# A nanobody interface with BMERB domain containing 1

The target was BMERB domain containing 1.

Target sequence: MPEEIELEMAKIQRLREVLVRRESELRFMMDDIQLCKDIMNLKKELQNLVAIPEKEKTTTQKKREDELIQKIHKLVQKRDFLVDDAEVERLREQEEDKEMAEFLRIKLKPLDKVTQPPASKVYLSLY

Starting nanobody, numbered sequentially along the chain: DVQLVESGGGLVQPGGSLRLSCAASGDTSSIKQMGWYRQAPGKQRELVATIRRSGKINYADSVKGRFTISRDNAKNTVYLQMNSLRPEDTAVYYCNAASGSRTKPLEEYWGQGTLVTVSS

Modelled complex:
């Protein structure tokens, strides 16, 4: 009874972890796509301003050029940190997977042949 | 918000060593990068070293091989080990943190600085 409850809770927890990981992956992809689009649009505007000869640029155009350089720098830095966060999350997921593998190894170690092979193998393959 | 407290500065002879510490408090989970900058009298503040949450490190060319940045995540503390110190390393050293989130803009935080003097 307590062992059955503990194993069922582990299954539920694993499903929750999978759903959280998929949501995080989608959010990262959406954020990265939007950041890339924003950066590309700002770089295009900057290229148009840079193409204007310096002697022909107005004060307003020079001010906008500086604003674009700062905005692009901040967005590139934000994208760099977004990518870095995804790597941190990947490393955390690896540690959680190692912990789950060790948990299952300990819980399955005392089981005999009758209670382990078909169900345990199917269960483990889902991870 | 993030608060940064530096320590470890002082007077040291050329060729000596010092270790700077920077303890972060407040919303430390939002920190994406920490690092060290320095400013000598009459000079502009310059980058010394940075370390990201992933562990990626960057050094200024002038300190490569002599300085080592490291991090203790349990203490939210970043260290700068400074070896083979030279008189030109004399400066006020500032801790810096860059923070932000998916929905918030990036912000930078600065410590008050700790003086390092390399002199005979």
């Amino acid at each position: 009874m307590p062992e059955e409850i503990e194993l069922e809770m582990a299954k539920i927890q694993r499903l929750r972890e999978v759903l959280v990981r998929r949501e995080s992956e989608l959010r990262f992809m959406m954020d990265d796509i939007q950041l890339c689009k924003d950066i590309m649009n700002l770089k295009k505007e900057l290229q148009n301003l840079v193409a204007i000869p310096e002697k022909e640029k107005t004060t307003t155009q020079k001010k906008r050029e500086d604003e674009l350089i700062q905005k692009i720098h901040k967005l590139v830095q934000k994208r760099d940190f977004l990518v870095d966060d995804a790597e941190v999350e990947r490393l955390r997921e690896q540690e959680e997977d190692k912990e789950m593998a060790e948990f299952l190894r300990i819980k399955l170690k005392p089981l005999d042949k009758v209670t382990q092979p078909p169900a345990s193998k199917v269960y483990l393959s889902l991870y | 918000d993030v608060q940064l407290v530096e320590s470890g500065g002082g007077l040291v002879q050329p060729g000596g060593s010092l270790r700077l510490s920077c303890a972060a408090s407040g919303d430390t989970s939002s920190i994406k990068q920490m690092g060290w900058y320095r400013q000598a009298p009459g000079k502009q503040r310059e980058l010394v070293a940075t370390i990201r949450r992933s562990g990626k490190i960057n050094y200024a060319d002038s300190v490569k091989g002599r300085f080592t940045i490291s991090r203790d995540n349990a203490k939210n503390t970043v260290y700068l080990q400074m070896n083979s110190l030279r008189p030109e390393d004399t400066a006020v050293y500032y801790c810096n943190a860059a923070s932000g989130s998916r929905t918030k803009p990036l912000e930078e935080y600065w410590g008050q600085g700790t003086l390092v003097t390399v002199s005979s």

All structures and effects described here are computed predictions, and none has been checked by experiment.

## CDR1 and CDR3 contacts

The first trial, Q33A, shortened a CDR1 glutamine that lay against target F81. The mutation was predicted to be beneficial and became part of the parent sequence. Alanine only grazed F81, and the nanobody repositioned. Binder R52 gained a salt bridge to target D84, binder R53 gained one to target E89, and binder R102 traded target D31 for E17, while some contacts from binder S54 and A98 disappeared. The smaller side chain may have let CDR2 engage the acidic surface more fully.

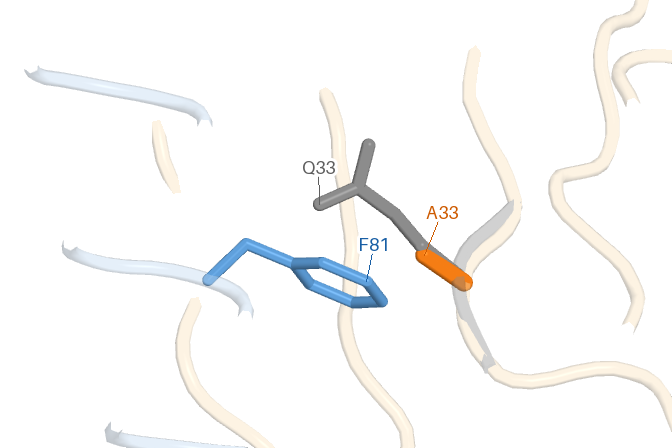
Q33A beside target F81, with the old binder overlaid on the new pose, the old side chain in gray, the new one in orange and target residues in blue. Here and below, any dashes link polar atoms that lie close in one sampled model; the discussion ignores those that don't recur across predictions.

T103Y placed an aromatic ring at a CDR3 position that had no consistent target contact. It was predicted to be neutral, so threonine stayed. The tyrosine reached target V20, but binder R102 lost its contact with target S24, and the changes may have offset each other.

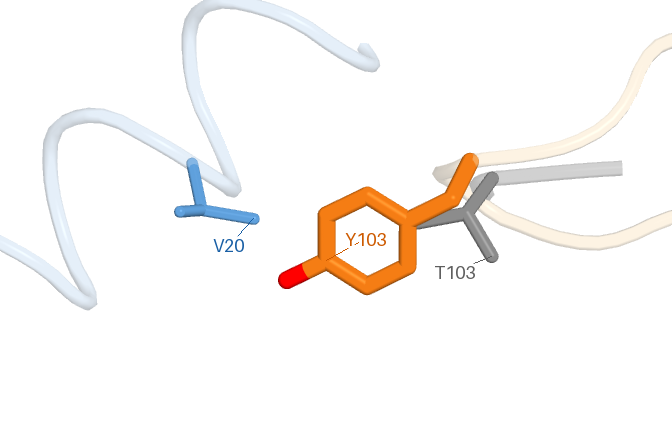
T103Y beside target V20.

## CDR2 and binder position 102

R52F/S54D changed two CDR2 residues. Binder R52 had rested on target D80 and F81 and formed salt bridges with D80 and D84, while binder S54 had hydrogen-bonded to D84. Predicted affinity fell sharply, and the variant could not be placed reliably. Removing a positive charge and adding a negative one beside target aspartates was probably unfavorable, though the mutations' separate effects were unknown.

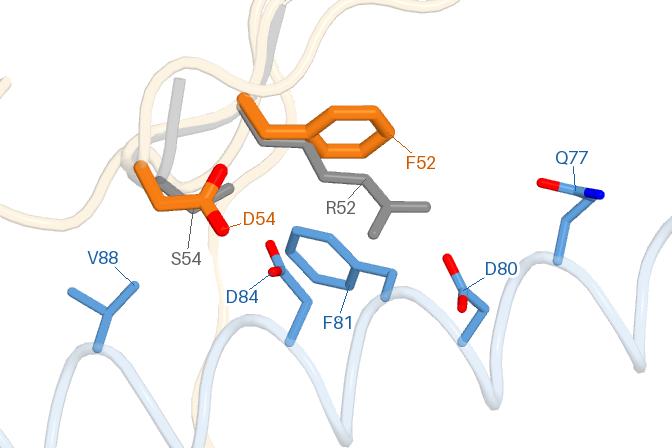
R52F/S54D overlaid on the parent pose near target D80, F81 and D84.

S54R/R102Y replaced the same serine along with a CDR3 arginine. Binder R102 had paired with target E17, touched V20 and S24 and made a backbone hydrogen bond with R27, despite lying near the like charges of target R21 and R92. The pair came out far behind in the prediction, with no dependable binding mode. Crowding at binder position 54, loss of the R102 charge or both could have been responsible.

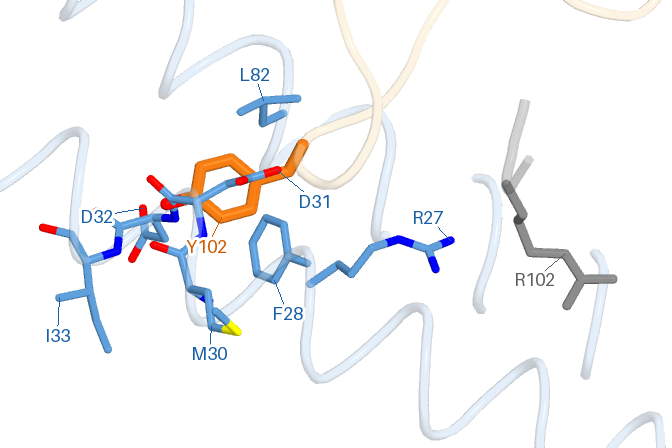
R102Y overlaid on the parent pose near target R27, F28 and D31.

R102S exchanged that arginine, the partner of target E17, for a small polar residue. It was predicted to impair binding. Serine made only a backbone hydrogen bond with target K78. As the nanobody moved, binder A33 and A98 settled against target F81, but the salt bridges from binder R52 to target D84 and from binder R53 to target E89 were lost. The long, charged side chain may have helped hold the orientation that supported these CDR2 contacts.

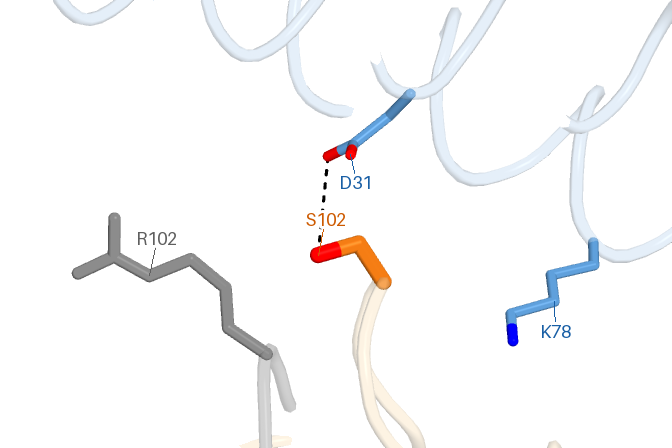
R102S near target D31 and K78, with the old binder overlaid on the new pose.

K56E/L106V reversed the charge of a CDR2 lysine with no regular target partner and shortened a CDR3 leucine that touched target F81. The result was a predicted loss. In a shifted pose, valine contacted target K74, Q77, K78 and F81, but the glutamate sat near negatively charged target D84, and binder R52 lost its salt bridge to that residue. Repulsion may have outweighed the added packing, although neither mutation was tried alone.

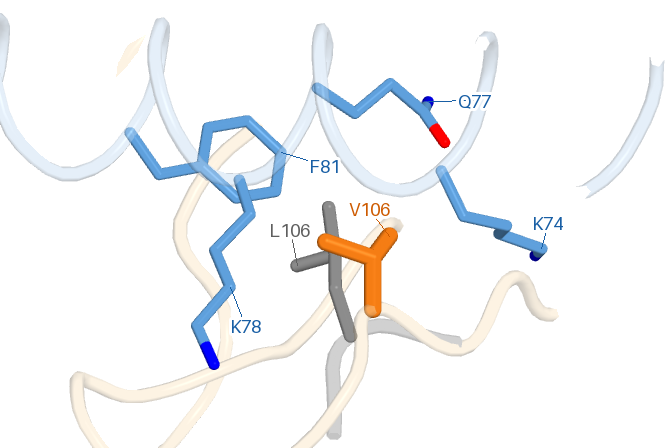
L106V among target K74, Q77, K78 and F81, with the old binder overlaid on the new pose.

R102W put a bulky ring in place of the arginine that reached target E17, V20 and S24. It was predicted to be strongly deleterious, and no convincing complex emerged. Together with the serine and tyrosine variants, this suggested that the site favored a flexible positive side chain, for which bulk was no substitute.

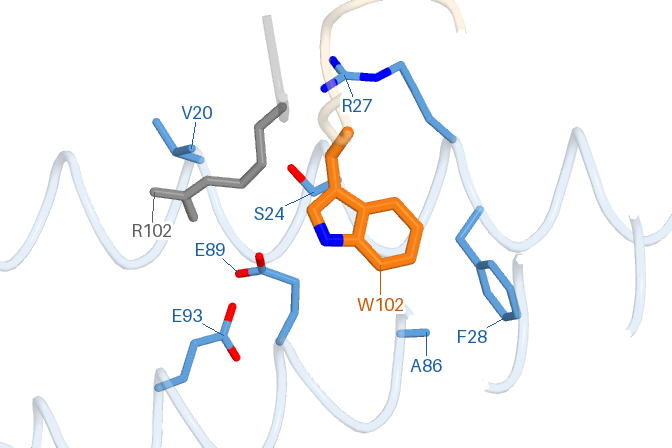
R102W overlaid on the parent pose near target V20, S24, R27 and F28.

## The target helix from K74 to E89

R53D/L106K altered a CDR2 arginine that paired with target D85 and E89 and lay against V88, along with the leucine on target F81. Predicted affinity dropped steeply, leaving the binding geometry uncertain. Aspartate would have faced acidic residues, and lysine would have brought charge to a hydrophobic contact, so either could have contributed.

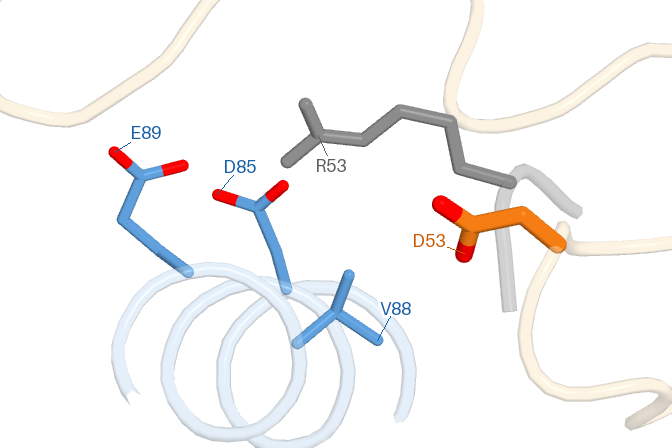
R53D near target D85, V88 and E89.

R52Y/K56R replaced the arginine paired with target D80 and D84 and the unengaged lysine nearby. The variant came out behind in the prediction. Tyrosine hydrogen-bonded to target D80 and lay against F81 and D84, while the new arginine only brushed target D80, V83 and D84. The nanobody moved, and binder R53 lost target V88 and E89. A hydroxyl may have replaced part of the original arginine's role, but it could not supply the charge.

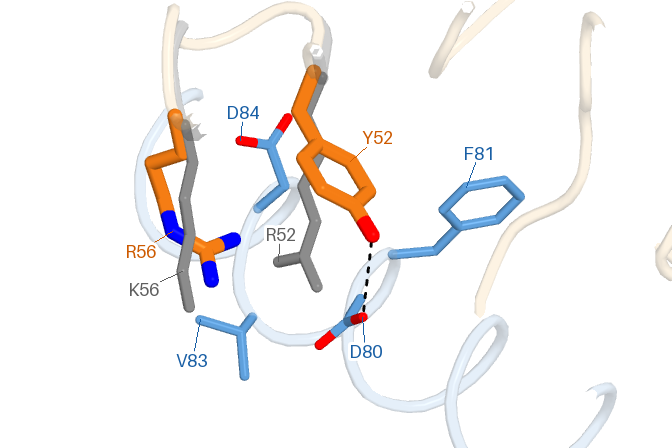
R52Y/K56R near target D80, F81, V83 and D84, with the old binder overlaid on the new pose.

K32R/S54R changed a CDR1 lysine that touched target F81 and paired with D85, plus the serine bonded to target D84. A large predicted loss followed, and the model found no reliable placement. Extra positive charge was therefore not enough, even on an acidic surface. Both variants containing S54R fared very poorly, which hinted at limited room there without isolating that mutation.

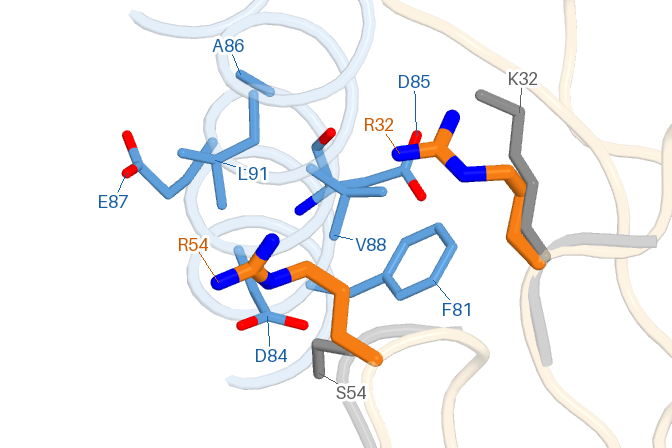
K32R/S54R overlaid on the parent pose near target F81, D84, D85 and V88.

R52E reversed the charge of the arginine that lay on target F81 and paired with D80 and D84. It was predicted to impair binding severely, and no credible pose remained. Glutamate probably turned attraction to those aspartates into repulsion.

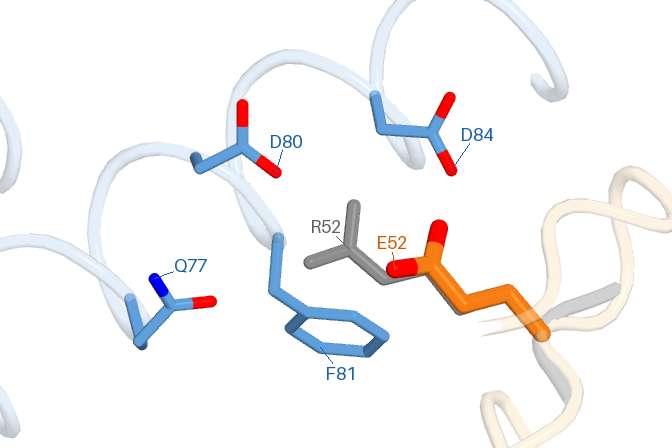
R52E overlaid on the parent pose near target D80, F81 and D84.

G55N/A98F changed a CDR2 glycine and a CDR3 alanine, neither of which consistently touched the target in the parent sequence. Predicted affinity rose, and both mutations joined Q33A in the parent sequence. Phenylalanine lay against target K78 and F81, whereas asparagine remained unengaged. With the accompanying movement, binder A33 and T50 met target F81, and binder framework residue Y37 hydrogen-bonded to target Q77. Binder R52 gave up its salt bridge to target D84, binder R102 its bridge to target E17, and binder K32 its contact with target F81. Better nonpolar packing around F81 was a plausible explanation, but an effect of G55N on loop shape could not be excluded.

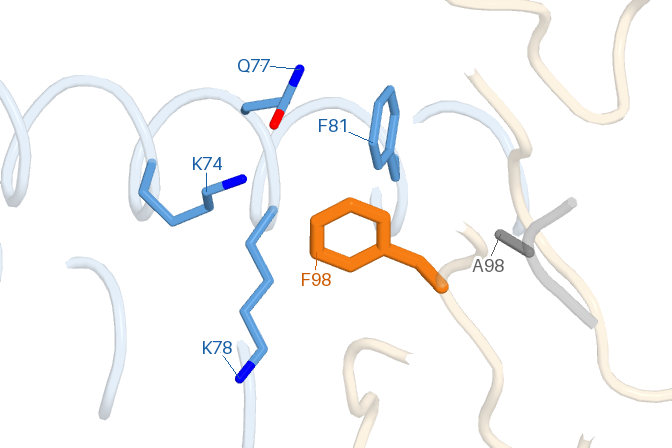
A98F near target K74, Q77, K78 and F81.

## CDR2 and target D80 to R92

N58D added a negative charge at a CDR2 position with no persistent target contact. Predicted affinity was essentially unchanged, and the mutation was not kept. Aspartate also stayed clear of the target, which probably explained the tolerance, although binder R53 lost a backbone hydrogen bond with target D84.

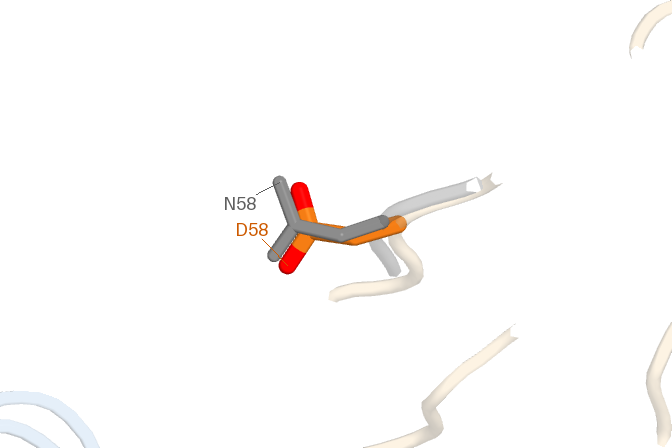
N58D, with no target residue close enough to be drawn.

K32N/R52N neutralized the lysine paired with target D85 and the arginine that paired with target D80 and touched F81 and D84. The combination was predicted to be highly deleterious and gave no trustworthy complex. Asparagines probably lacked the reach and charge to serve these aspartates, but the contribution of K32N alone remained unknown.

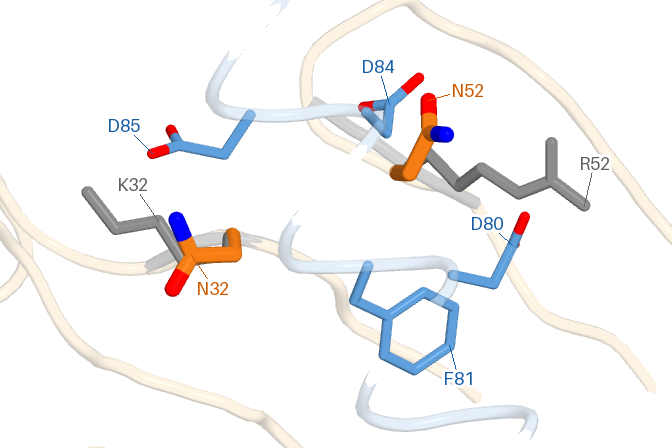
K32N/R52N overlaid on the parent pose near target D80, F81, D84 and D85.

R53L replaced an arginine that formed salt bridges with target D85 and E89, made a backbone hydrogen bond with D84 and lay against V88, close to positively charged target R92. Predicted affinity fell greatly, and the pose became uncertain. Leucine could in principle have covered V88, so the lost charge pairing was the likelier cause.

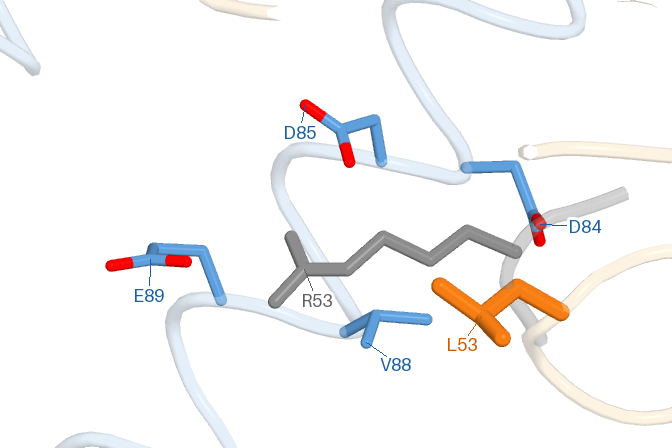
R53L near target D84, D85, V88 and E89.

R53F offered an aromatic ring in place of the same arginine's contacts with target D85, V88 and E89. It came out far behind in the prediction, without a well-defined binding mode. A larger nonpolar surface apparently could not compensate for leaving the carboxylates unpaired.

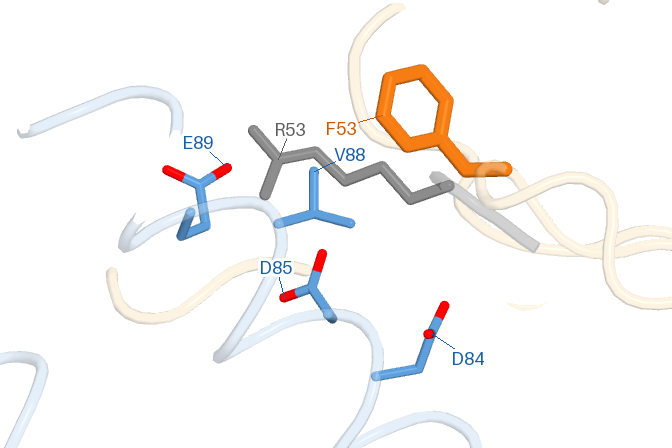
R53F near target D84, D85, V88 and E89.

T50G/R53T removed the CDR2 side chain resting on target F81 and shortened the arginine spanning target D85 and E89. The predicted loss was large, and the variant could not be positioned with confidence. The single substitutions at position 53 suggested that losing arginine could account for this, leaving the effect of T50G unresolved.

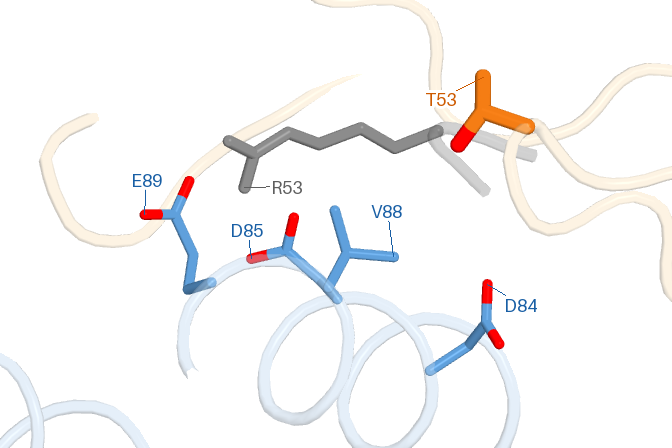
R53T near target D84, D85, V88 and E89.

R53H substituted a shorter, mostly neutral ring for the arginine paired with target D85 and E89. It was predicted to impair binding substantially. Histidine hydrogen-bonded to target D85 and still touched V88, and binder K56 gained a salt bridge to target D84, but the original salt bridges from position 53 were gone. Hydrogen bonding and packing seemed insufficient without arginine's charge and reach.

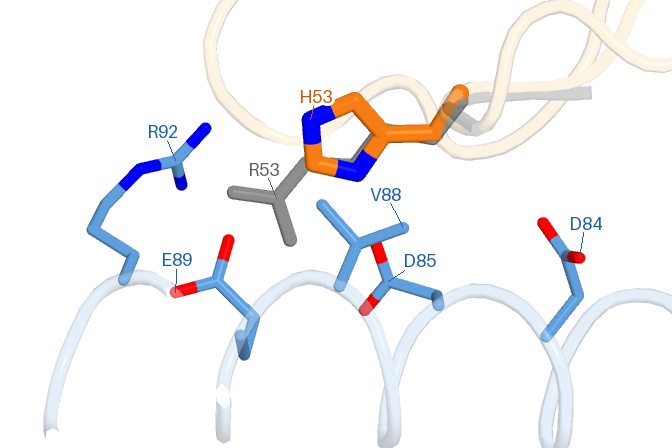
R53H near target D84, D85, V88, E89 and R92.

## The whole interface

The best design carried Q33A/G55N/A98F and came out far ahead of the starting nanobody in the prediction, with moderate confidence in its modelled interface.

Final sequence: DVQLVESGGGLVQPGGSLRLSCAASGDTSSIKAMGWYRQAPGKQRELVATIRRSNKINYADSVKGRFTISRDNAKNTVYLQMNSLRPEDTAVYYCNAFSGSRTKPLEEYWGQGTLVTVSS

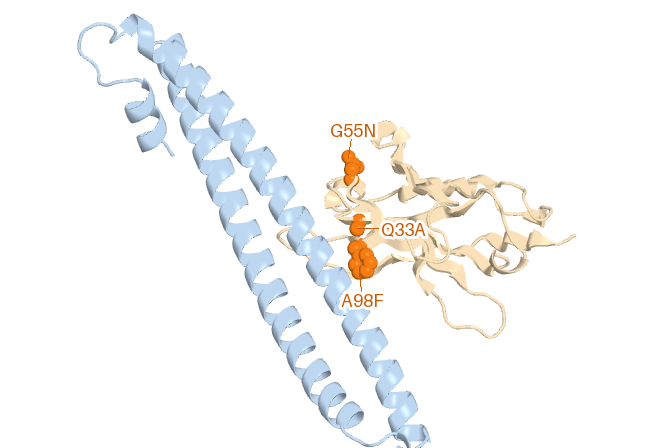
The final complex, with the target in pale blue, the binder in pale orange and side chains that differ from the start as orange spheres.

The predictions favored positive side chains along the target's acidic helix face: binder R52 at target D80, and binder R53 across target D85, V88 and E89. Every variant that replaced either arginine fell behind. Binder K32 at target D85 and the small hydrogen-bonding S54 at target D84 completed this patch, though they were only changed alongside other residues. Arginine was also preferred at binder position 102, where it finally paired with target E23 and contacted S24 and R27.

Around target F81 and K78, the predictions favored a small residue at binder position 33 and, with G55N present, an aromatic one at 98. Binder T50 and L106 added packing, while binder Y37 and E108 supplied polar partners for target Q77 and K74. The models argued against neutralizing or reversing the interface arginines and, less conclusively, against bulk at binder position 54 or acidic residues near target D84.